# An antibody Fv against a Mesorhizobium DUF1287 protein

A glutamate in one loop of the target, a DUF1287 domain-containing protein from an unclassified Mesorhizobium, met both chains of the starting antibody Fv.

Target sequence: MRTSTTAGCPISPCSSNGGGASLAVSDDPADYQPGDLVTQMLPGNLTHIAIVSTNRSTEAPERPLVIHNIGRGAREEDTLFVFRRTGHFRFAPA

Starting design: VH: EVQLQQSGPELVKPGASVKMSCKASGYTFTKFAINWVKQSHGKSLEWIGRIVPKNGKTFYNQKFKGKATLTVDKSSRTAHMELRSLTSADSALYFCVRVDYLDGYSTWYWGQGTTVTVSS VL: DILLTQSPAILSVSPGERVSFSCRASQSIDMFLHWYQQRTNGSPRLVIKYASVLESGIPSRFSGSGSGTDFTLSINSVESEDIADYYCQQPDDGPKTFGGGTKLEIK

Backbone model:
Amino acid sequence: MRTSTTAGCPISPCSSNGGGASLAVSDDPADYQPGDLVTQMLPGNLTHIAIVSTNRSTEAPERPLVIHNIGRGAREEDTLFVFRRTGHFRFAPA
Amino acid sequence: EVQLQQSGPELVKPGASVKMSCKASGYTFTKFAINWVKQSHGKSLEWIGRIVPKNGKTFYNQKFKGKATLTVDKSSRTAHMELRSLTSADSALYFCVRVDYLDGYSTWYWGQGTTVTVSS
Amino acid sequence: DILLTQSPAILSVSPGERVSFSCRASQSIDMFLHWYQQRTNGSPRLVIKYASVLESGIPSRFSGSGSGTDFTLSINSVESEDIADYYCQQPDDGPKTFGGGTKLEIK
């Protein structure tokens, strides 16, 4: 599944049910937790959404993997820092 | 500032083993895996495998299982590769490589390479 | 294994000419393809990552294009410092693979 978002407020926290929050877009792997949503700009000005995984990179263990679909089906990949991040969101616990 | 300094050239006989080193500096050694790549005289490149220094976990290209053994010494910030049962096919240039901190799939920091020559 | 086929084996061009390097994958790899430059007696140096993203410090005369199975590295005005071997690489761990390389010569 390929995902695209447009400018504005496509995802929590603008109107979420469940208390999601917009977080800083950080270059520190420790600021990303499993279940976070991250939006990224793919080549060609395409925005997509990824979910931070519980699994970590074998190239750099502090870096979480992400789950996303950029044309190869749903995949868990080490791409959190590959593409420019445009947003970072977290849902508060119930 | 990141440097991977590899050990010098090796001239060895068929059937022997060789162990080469890759000393890391300019970063926290345990935060990044070390990959190894073979470059044959015909210039082809092959990925051998990767080792995670924090816990010693290894990932091998199936072609090199049984040929290559990857280890680390955290106290000296050094990764090692041992090649066993050497043949002329093992004569090559061997690189150690670390990926960039912010990039998960591109290999960026290459050592200078260690030449292994297996001579009958 | 994902096979990467580079063509031609040798490119021979005059300074200032445009040159293109071809890499074909045996199955779709989306944009997950990197290009490396290796000068004589040097280590490989990343030039283009993820098919089209120019690596920091690489001159803007280098560019990359393609997705899926067909990929191209281009130099829009070749300079003498560009004499090198060029390799494509795909990073998937099953295993990671490289193309056979293309040698760039300048007349």

All structures and outcomes came from computed models of the complex, not from measurement. Each chain is numbered sequentially; binder residues are labelled heavy or light, and the rest are the target's.

The glutamate, E59, formed salt bridges with heavy R50 and light K96 and hydrogen bonds with heavy N35 and the backbone of heavy A33. Each variant was built on, and compared with, the best design so far.

## The E59 loop and the interface rim

The first variant changed heavy F to N at position 32 and L to I at 102, which had rested on A60 and F81, and light S to I at 52 and D to W at 92, which had touched little. Introducing these mutations lowered predicted affinity. The light replacements reached P43, R72, R75 and E77, but perhaps could not offset fading contacts with A60, F81 and E59.

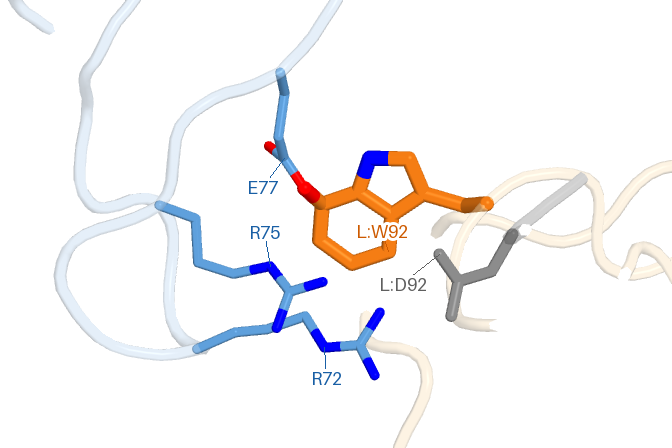
Light D to W at 92 beside R72, R75 and E77, with the old side chain gray, the new orange and the target blue. In every panel, a dashed line is a polar contact in that particular model; only those that persist from model to model count as bonds in the text.

Heavy F to G at 32, V to A at 52 and F to M at 59 altered residues along T58 to P61, while light K to L at 96 replaced a charged partner of E59. This variant was predicted to bind far worse. It could not be placed reliably, plausibly because the loop lost both packing and a salt bridge.

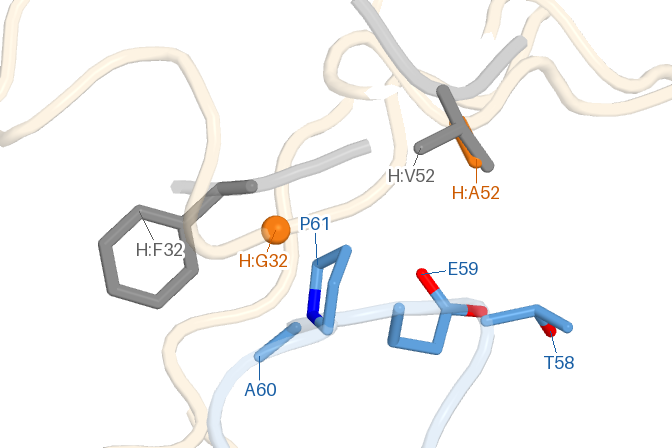
Heavy F to G at 32 and V to A at 52, overlaid on the earlier pose near T58 to P61.

## The surface around I70 and F81

Light F32 lay against I70, E77 and T79, and light Y50 against V82. They became W and E, alongside heavy Y to E at 101 and Y to I at 105, both largely uninvolved. With these mutations, the modelled complex seemed far more loosely bound. Its arrangement was uncertain, though a carboxylate would be expected to suit V82 poorly.

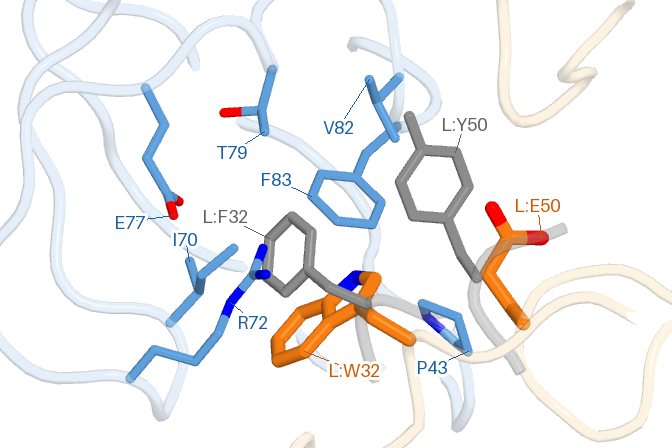
Light F to W at 32 and Y to E at 50 near I70, E77 and V82.

Heavy L to S at 102 and light M to L at 31 replaced residues touching F81, and I70 and F83, respectively. Introducing them left predicted affinity about unchanged, and neither was kept. The serine and heavy D100 gained polar bonds to R63, perhaps balancing the leucine's sparser packing.

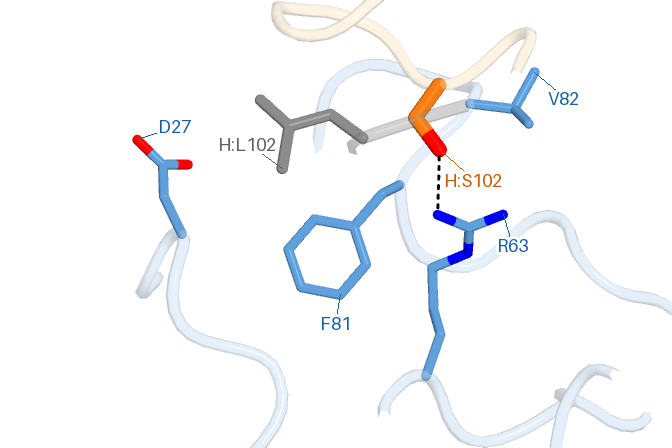
Heavy L to S at 102 near R63 and F81.

Light M to L at 31 returned with light F to N at 32, both beside I70, and heavy V to I at 99, which had packed against E59. The variant bound worse in the prediction. No dependable binding mode emerged to explain why.

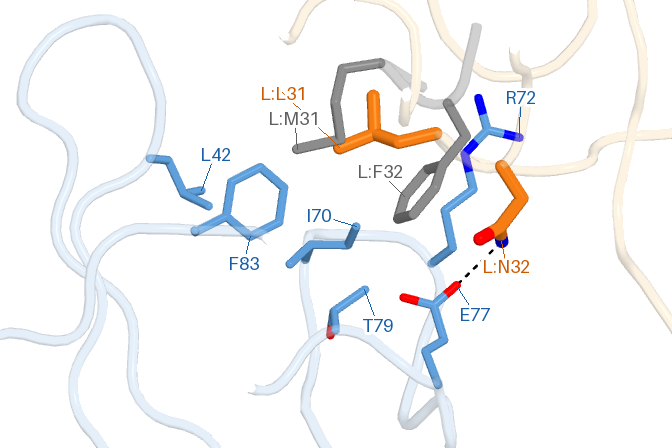
Light F to N at 32 and M to L at 31 near I70, E77 and F83.

Heavy N to L at 35 removed a hydrogen-bond donor to E59. It accompanied light F to G at 32, Y to H at 50 and S to E at 52, previously near I70, V82 and P43. The computed complex seemed much looser. Its geometry was unresolved, possibly because both contact regions were disturbed together.

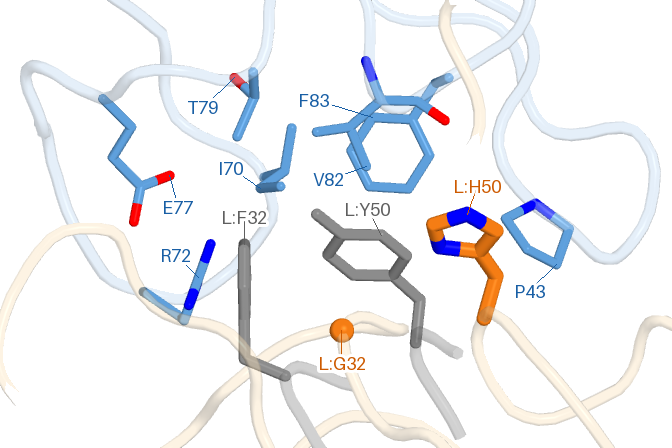
Light Y to H at 50 and F to G at 32 near I70, T79 and V82.

Light D to W at 30 removed a salt bridge with R72, light F to N at 32 removed the ring beside E77, and heavy V to L at 52 enlarged a residue grazing T58 and P61. Introducing these raised predicted affinity, and all were carried forward. The tryptophan covered L42, H68, I70 and F83, the asparagine hydrogen-bonded to E77, and the leucine settled against T58 and P61. Since the asparagine had failed earlier, it may have needed the tryptophan to take over nonpolar packing.

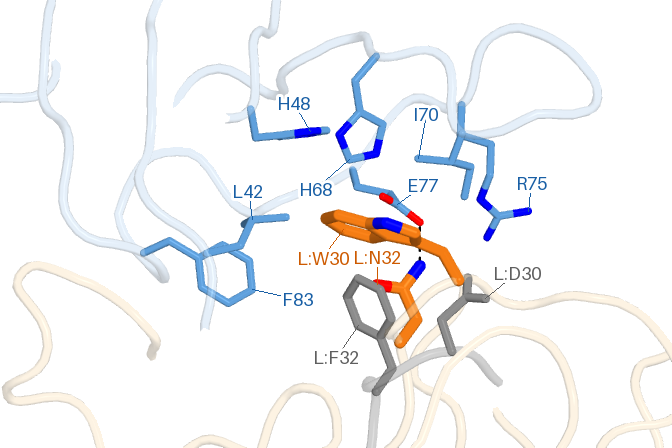
Light D to W at 30 and F to N at 32 among L42, H68, I70, E77 and F83.

That tryptophan then became V, with light Y to W at 50, over T79, V82 and F83, and heavy Y to I at 101 and L to Y at 102, both loosely near R63 and F81. This variant was modelled as binding worse. The valine kept I70 but missed L42, H68 and F83, probably being too small, and the hydrogen bond to E77 disappeared.

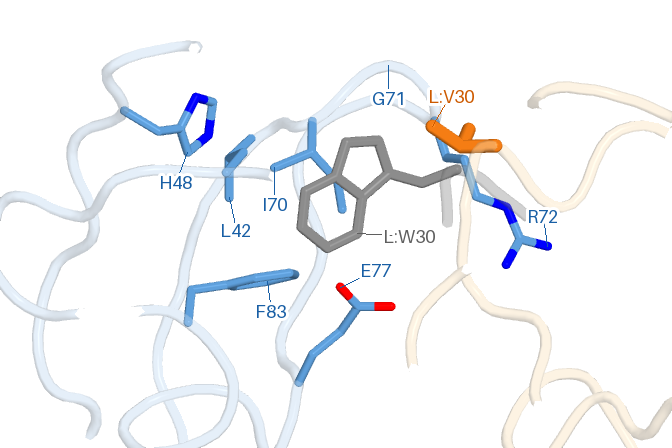
Light W to V at 30 near L42, I70, R72 and F83.

## R63 and the edge at P43

The next mutations were heavy L to I at 52 (on T58 and P61), heavy L to R at 102 (skimming R63 and F81), light M to L at 31 (on P43) and light K to R at 96 (paired with E59). The predicted complex seemed tighter, and this became the best design so far. Light R96 preserved the salt bridge, light L31 met F83, and heavy Y101 reached D78. Heavy R102 packed on F81 despite sitting near the like-charged R63, so the contacts gave no simple explanation.

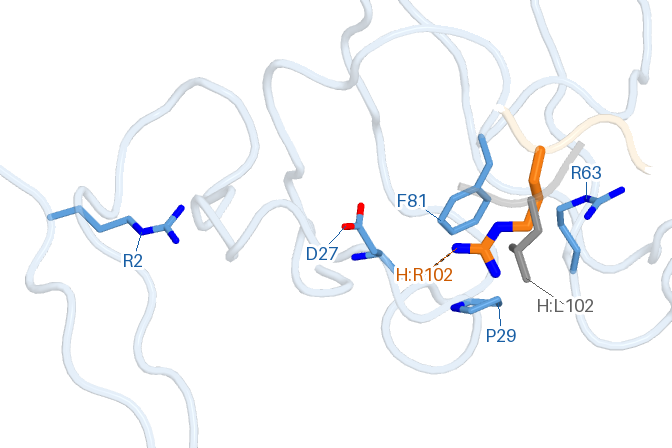
Heavy L to R at 102 near D27, R63 and F81.

Light S to N at 52 and D to I at 92 changed one residue brushing P43 and another without steady contact. Introducing them sharply lowered predicted affinity. The model found no convincing placement, which such marginal contacts did not explain.

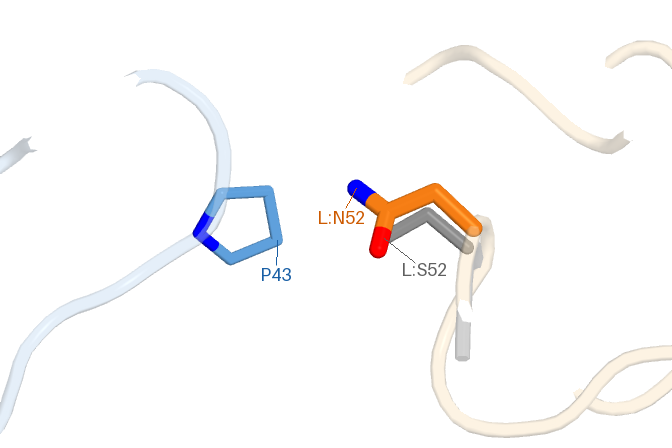
Light S to N at 52, overlaid on the earlier pose beside P43.

Heavy F to Y at 32 and light V to M at 53 replaced residues resting on A60 and F83. The variant was predicted to bind better, and both were retained. The tyrosine stayed on A60, while the longer methionine spanned V82 and F83, a plausible but unisolated source of the gain.

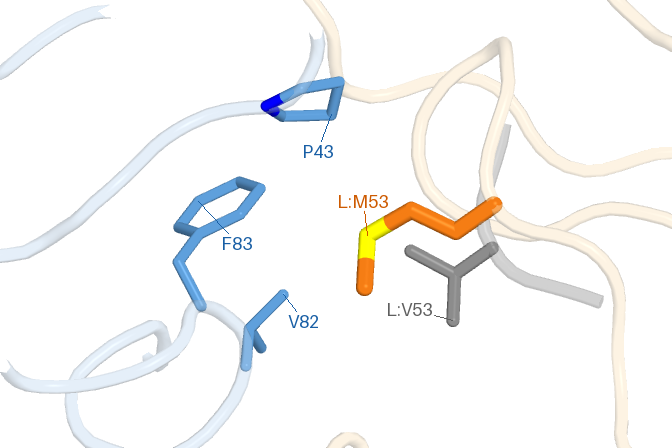
Light V to M at 53 near P43, V82 and F83.

Heavy N to F at 35 and V to T at 99 altered two partners of E59, joined by light S to D at 52 and D to Y at 93, which had grazed P43 and R75. The modelled complex seemed far more loosely bound. Its pose was doubtful; phenylalanine, like leucine earlier, could not donate heavy N35's hydrogen bond.

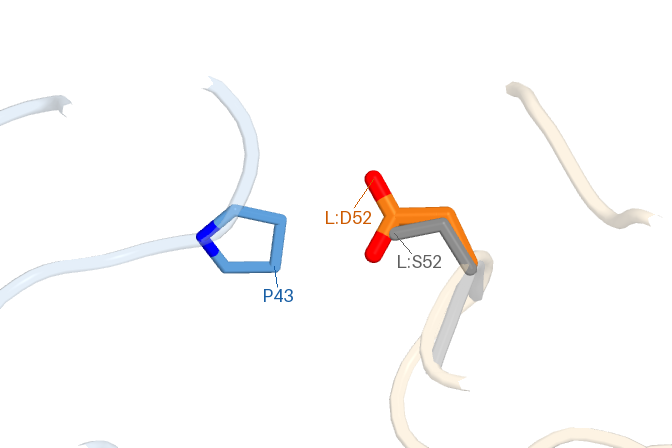
Light S to D at 52, overlaid on the earlier pose beside P43.

## The H68 patch and the neighbours of E59

Light W to D at 30 and N to K at 32 replaced the ring on the H68 patch and the donor to E77. Heavy R to P at 102 and D to A at 103 changed residues lying along F81 and V82. Introducing these greatly lowered predicted affinity. Salt bridges formed with R72, R75 and E77, but apparently could not replace the lost packing and heavy D103's backbone hydrogen bond to F81.

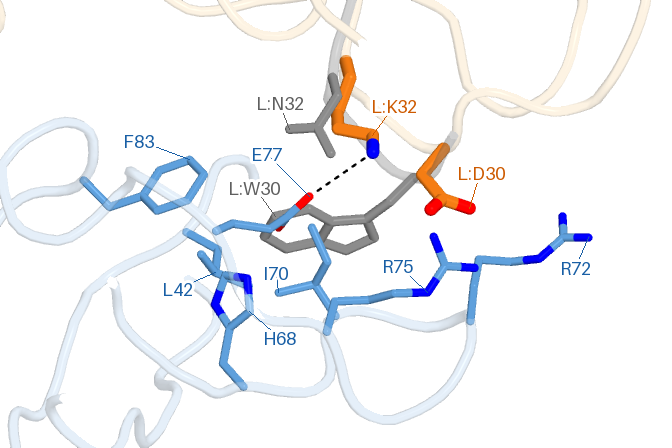
Light W to D at 30 and N to K at 32 near H68, R72, R75 and E77.

Heavy Y to R at 32, heavy A to K at 33 and light S to E at 28 put charges where residues had touched A60, E59 and R72. This variant bound far worse in the model. No trustworthy structure resulted; the lysine may have crowded the close backbone approach to E59.

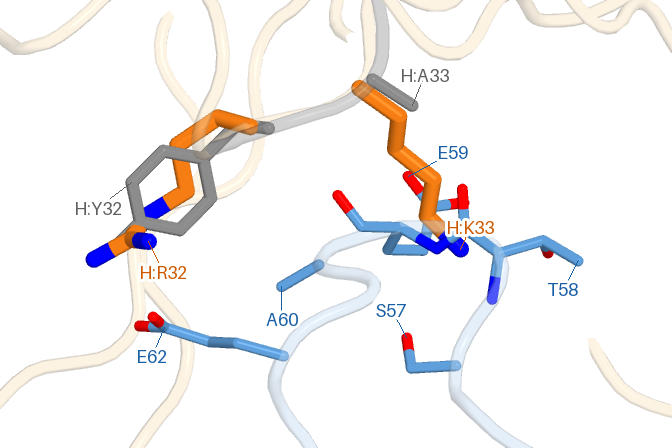
Heavy A to K at 33 and Y to R at 32, overlaid on the earlier pose near E59, A60 and E62.

Heavy V to I at 99, against E59, was paired with light P to E at 95, which had no steady contact. The computed complex seemed looser. The isoleucine scarcely met E59 and heavy Y101 left D78, suggesting a displaced heavy loop.

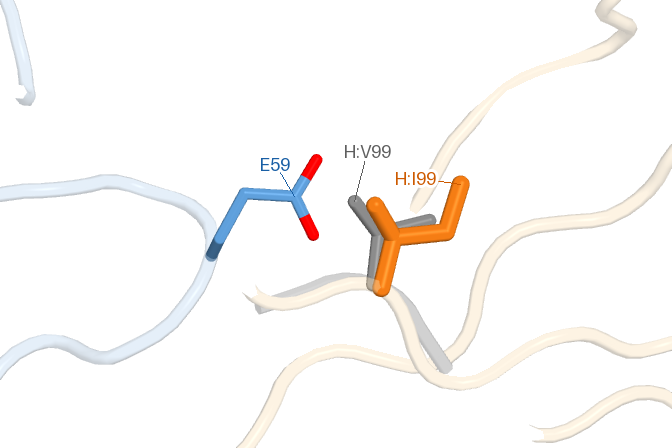
Heavy V to I at 99 beside E59.

The same heavy mutation was combined with light W to D at 30, on the H68 patch. Introducing the pair lowered predicted affinity. The E59 and D78 contacts faded again, and the aspartate gave up most of the patch for a salt bridge with R75, near the probably repulsive E77.

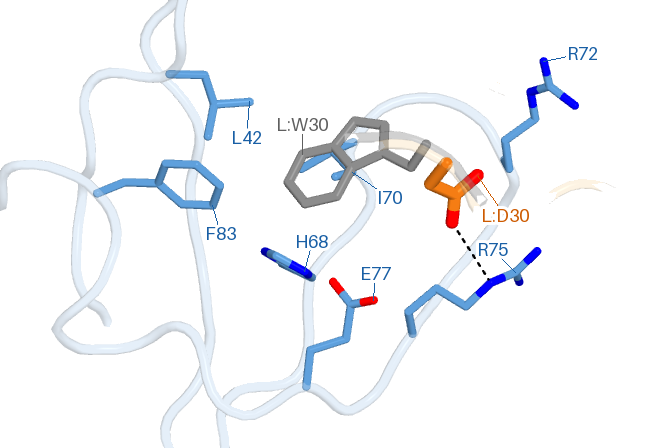
Light W to D at 30 near H68, I70, R75 and E77.

Those two mutations were then joined by light N to K at 32, the partner of E77, and light D to T at 93, at the fringe of R75. The variant was predicted to bind far worse. The lysine paired with E77 but approached R75, and light L31 left F83, so charge pairs again seemed a poor substitute for packing.

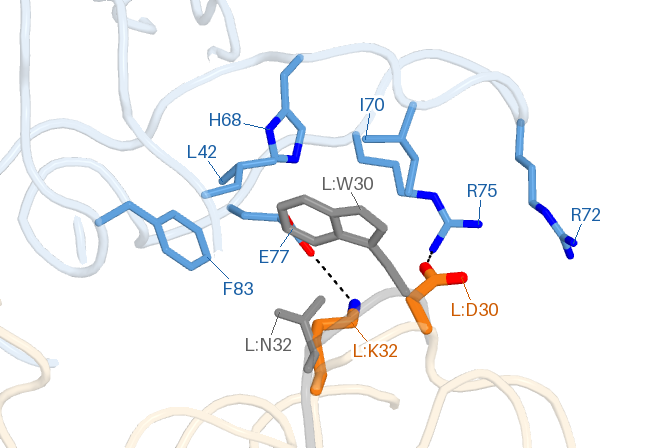
Light W to D at 30 and N to K at 32 near I70, R75, E77 and F83.

Heavy V to I at 99 and light P to E at 95 reappeared with heavy D to K at 103, which had touched F81 and V82. The modelled complex seemed much more loosely bound. The lysine kept the backbone bond to F81 but lost V82, and light W30 slipped from H48. Since the other two mutations had cost less without it, the lysine probably deepened the loss.

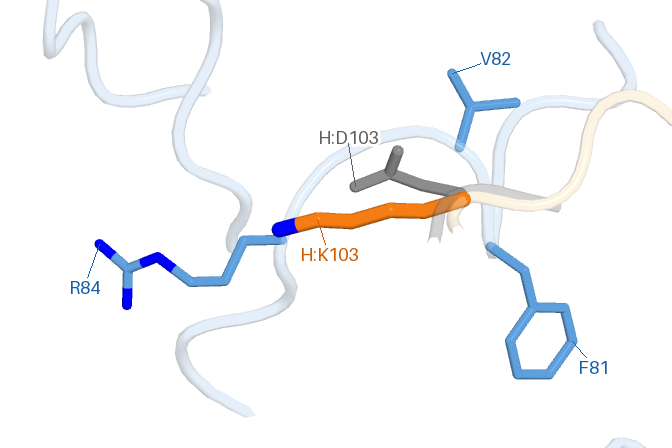
Heavy D to K at 103 near F81, V82 and R84.

## What the target wants from a binder

The best design overall carried heavy Y32, I52 and R102 and light W30, L31, N32, M53 and R96. Its predicted binding far exceeded that of the start, with moderate confidence in the interface.

Final design: VH: EVQLQQSGPELVKPGASVKMSCKASGYTFTKYAINWVKQSHGKSLEWIGRIIPKNGKTFYNQKFKGKATLTVDKSSRTAHMELRSLTSADSALYFCVRVDYRDGYSTWYWGQGTTVTVSS VL: DILLTQSPAILSVSPGERVSFSCRASQSIWLNLHWYQQRTNGSPRLVIKYASMLESGIPSRFSGSGSGTDFTLSINSVESEDIADYYCQQPDDGPRTFGGGTKLEIK

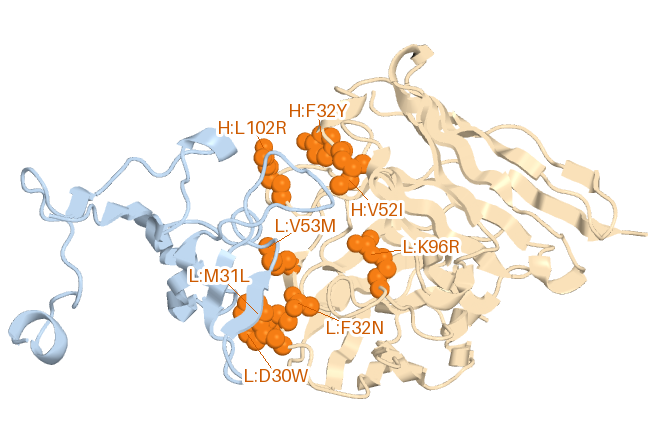
The final complex, target pale blue and binder pale orange, with side chains differing from the start as orange spheres.

The predictions favored surrounding E59 with positive residues at heavy 50 and light 96, a donor at heavy 35, and compact alanine and valine at heavy 33 and 99. An aromatic at heavy 32 and a branched aliphatic at heavy 52 suited the rest of that loop.

On the other side, they favored tryptophan at light 30 over L42, H48, H68, I70 and F83, with asparagine at light 32 meeting E77. Light L31, Y50 and M53 supplied further packing around V82 and F83, while heavy R102 and D103 lay along F81.

Although mutations were always tested in groups, the models argued against crowding E59 or removing its polar partners, reversing the charge at heavy 103, and trading the tryptophan's broad packing for salt bridges with R72 and R75.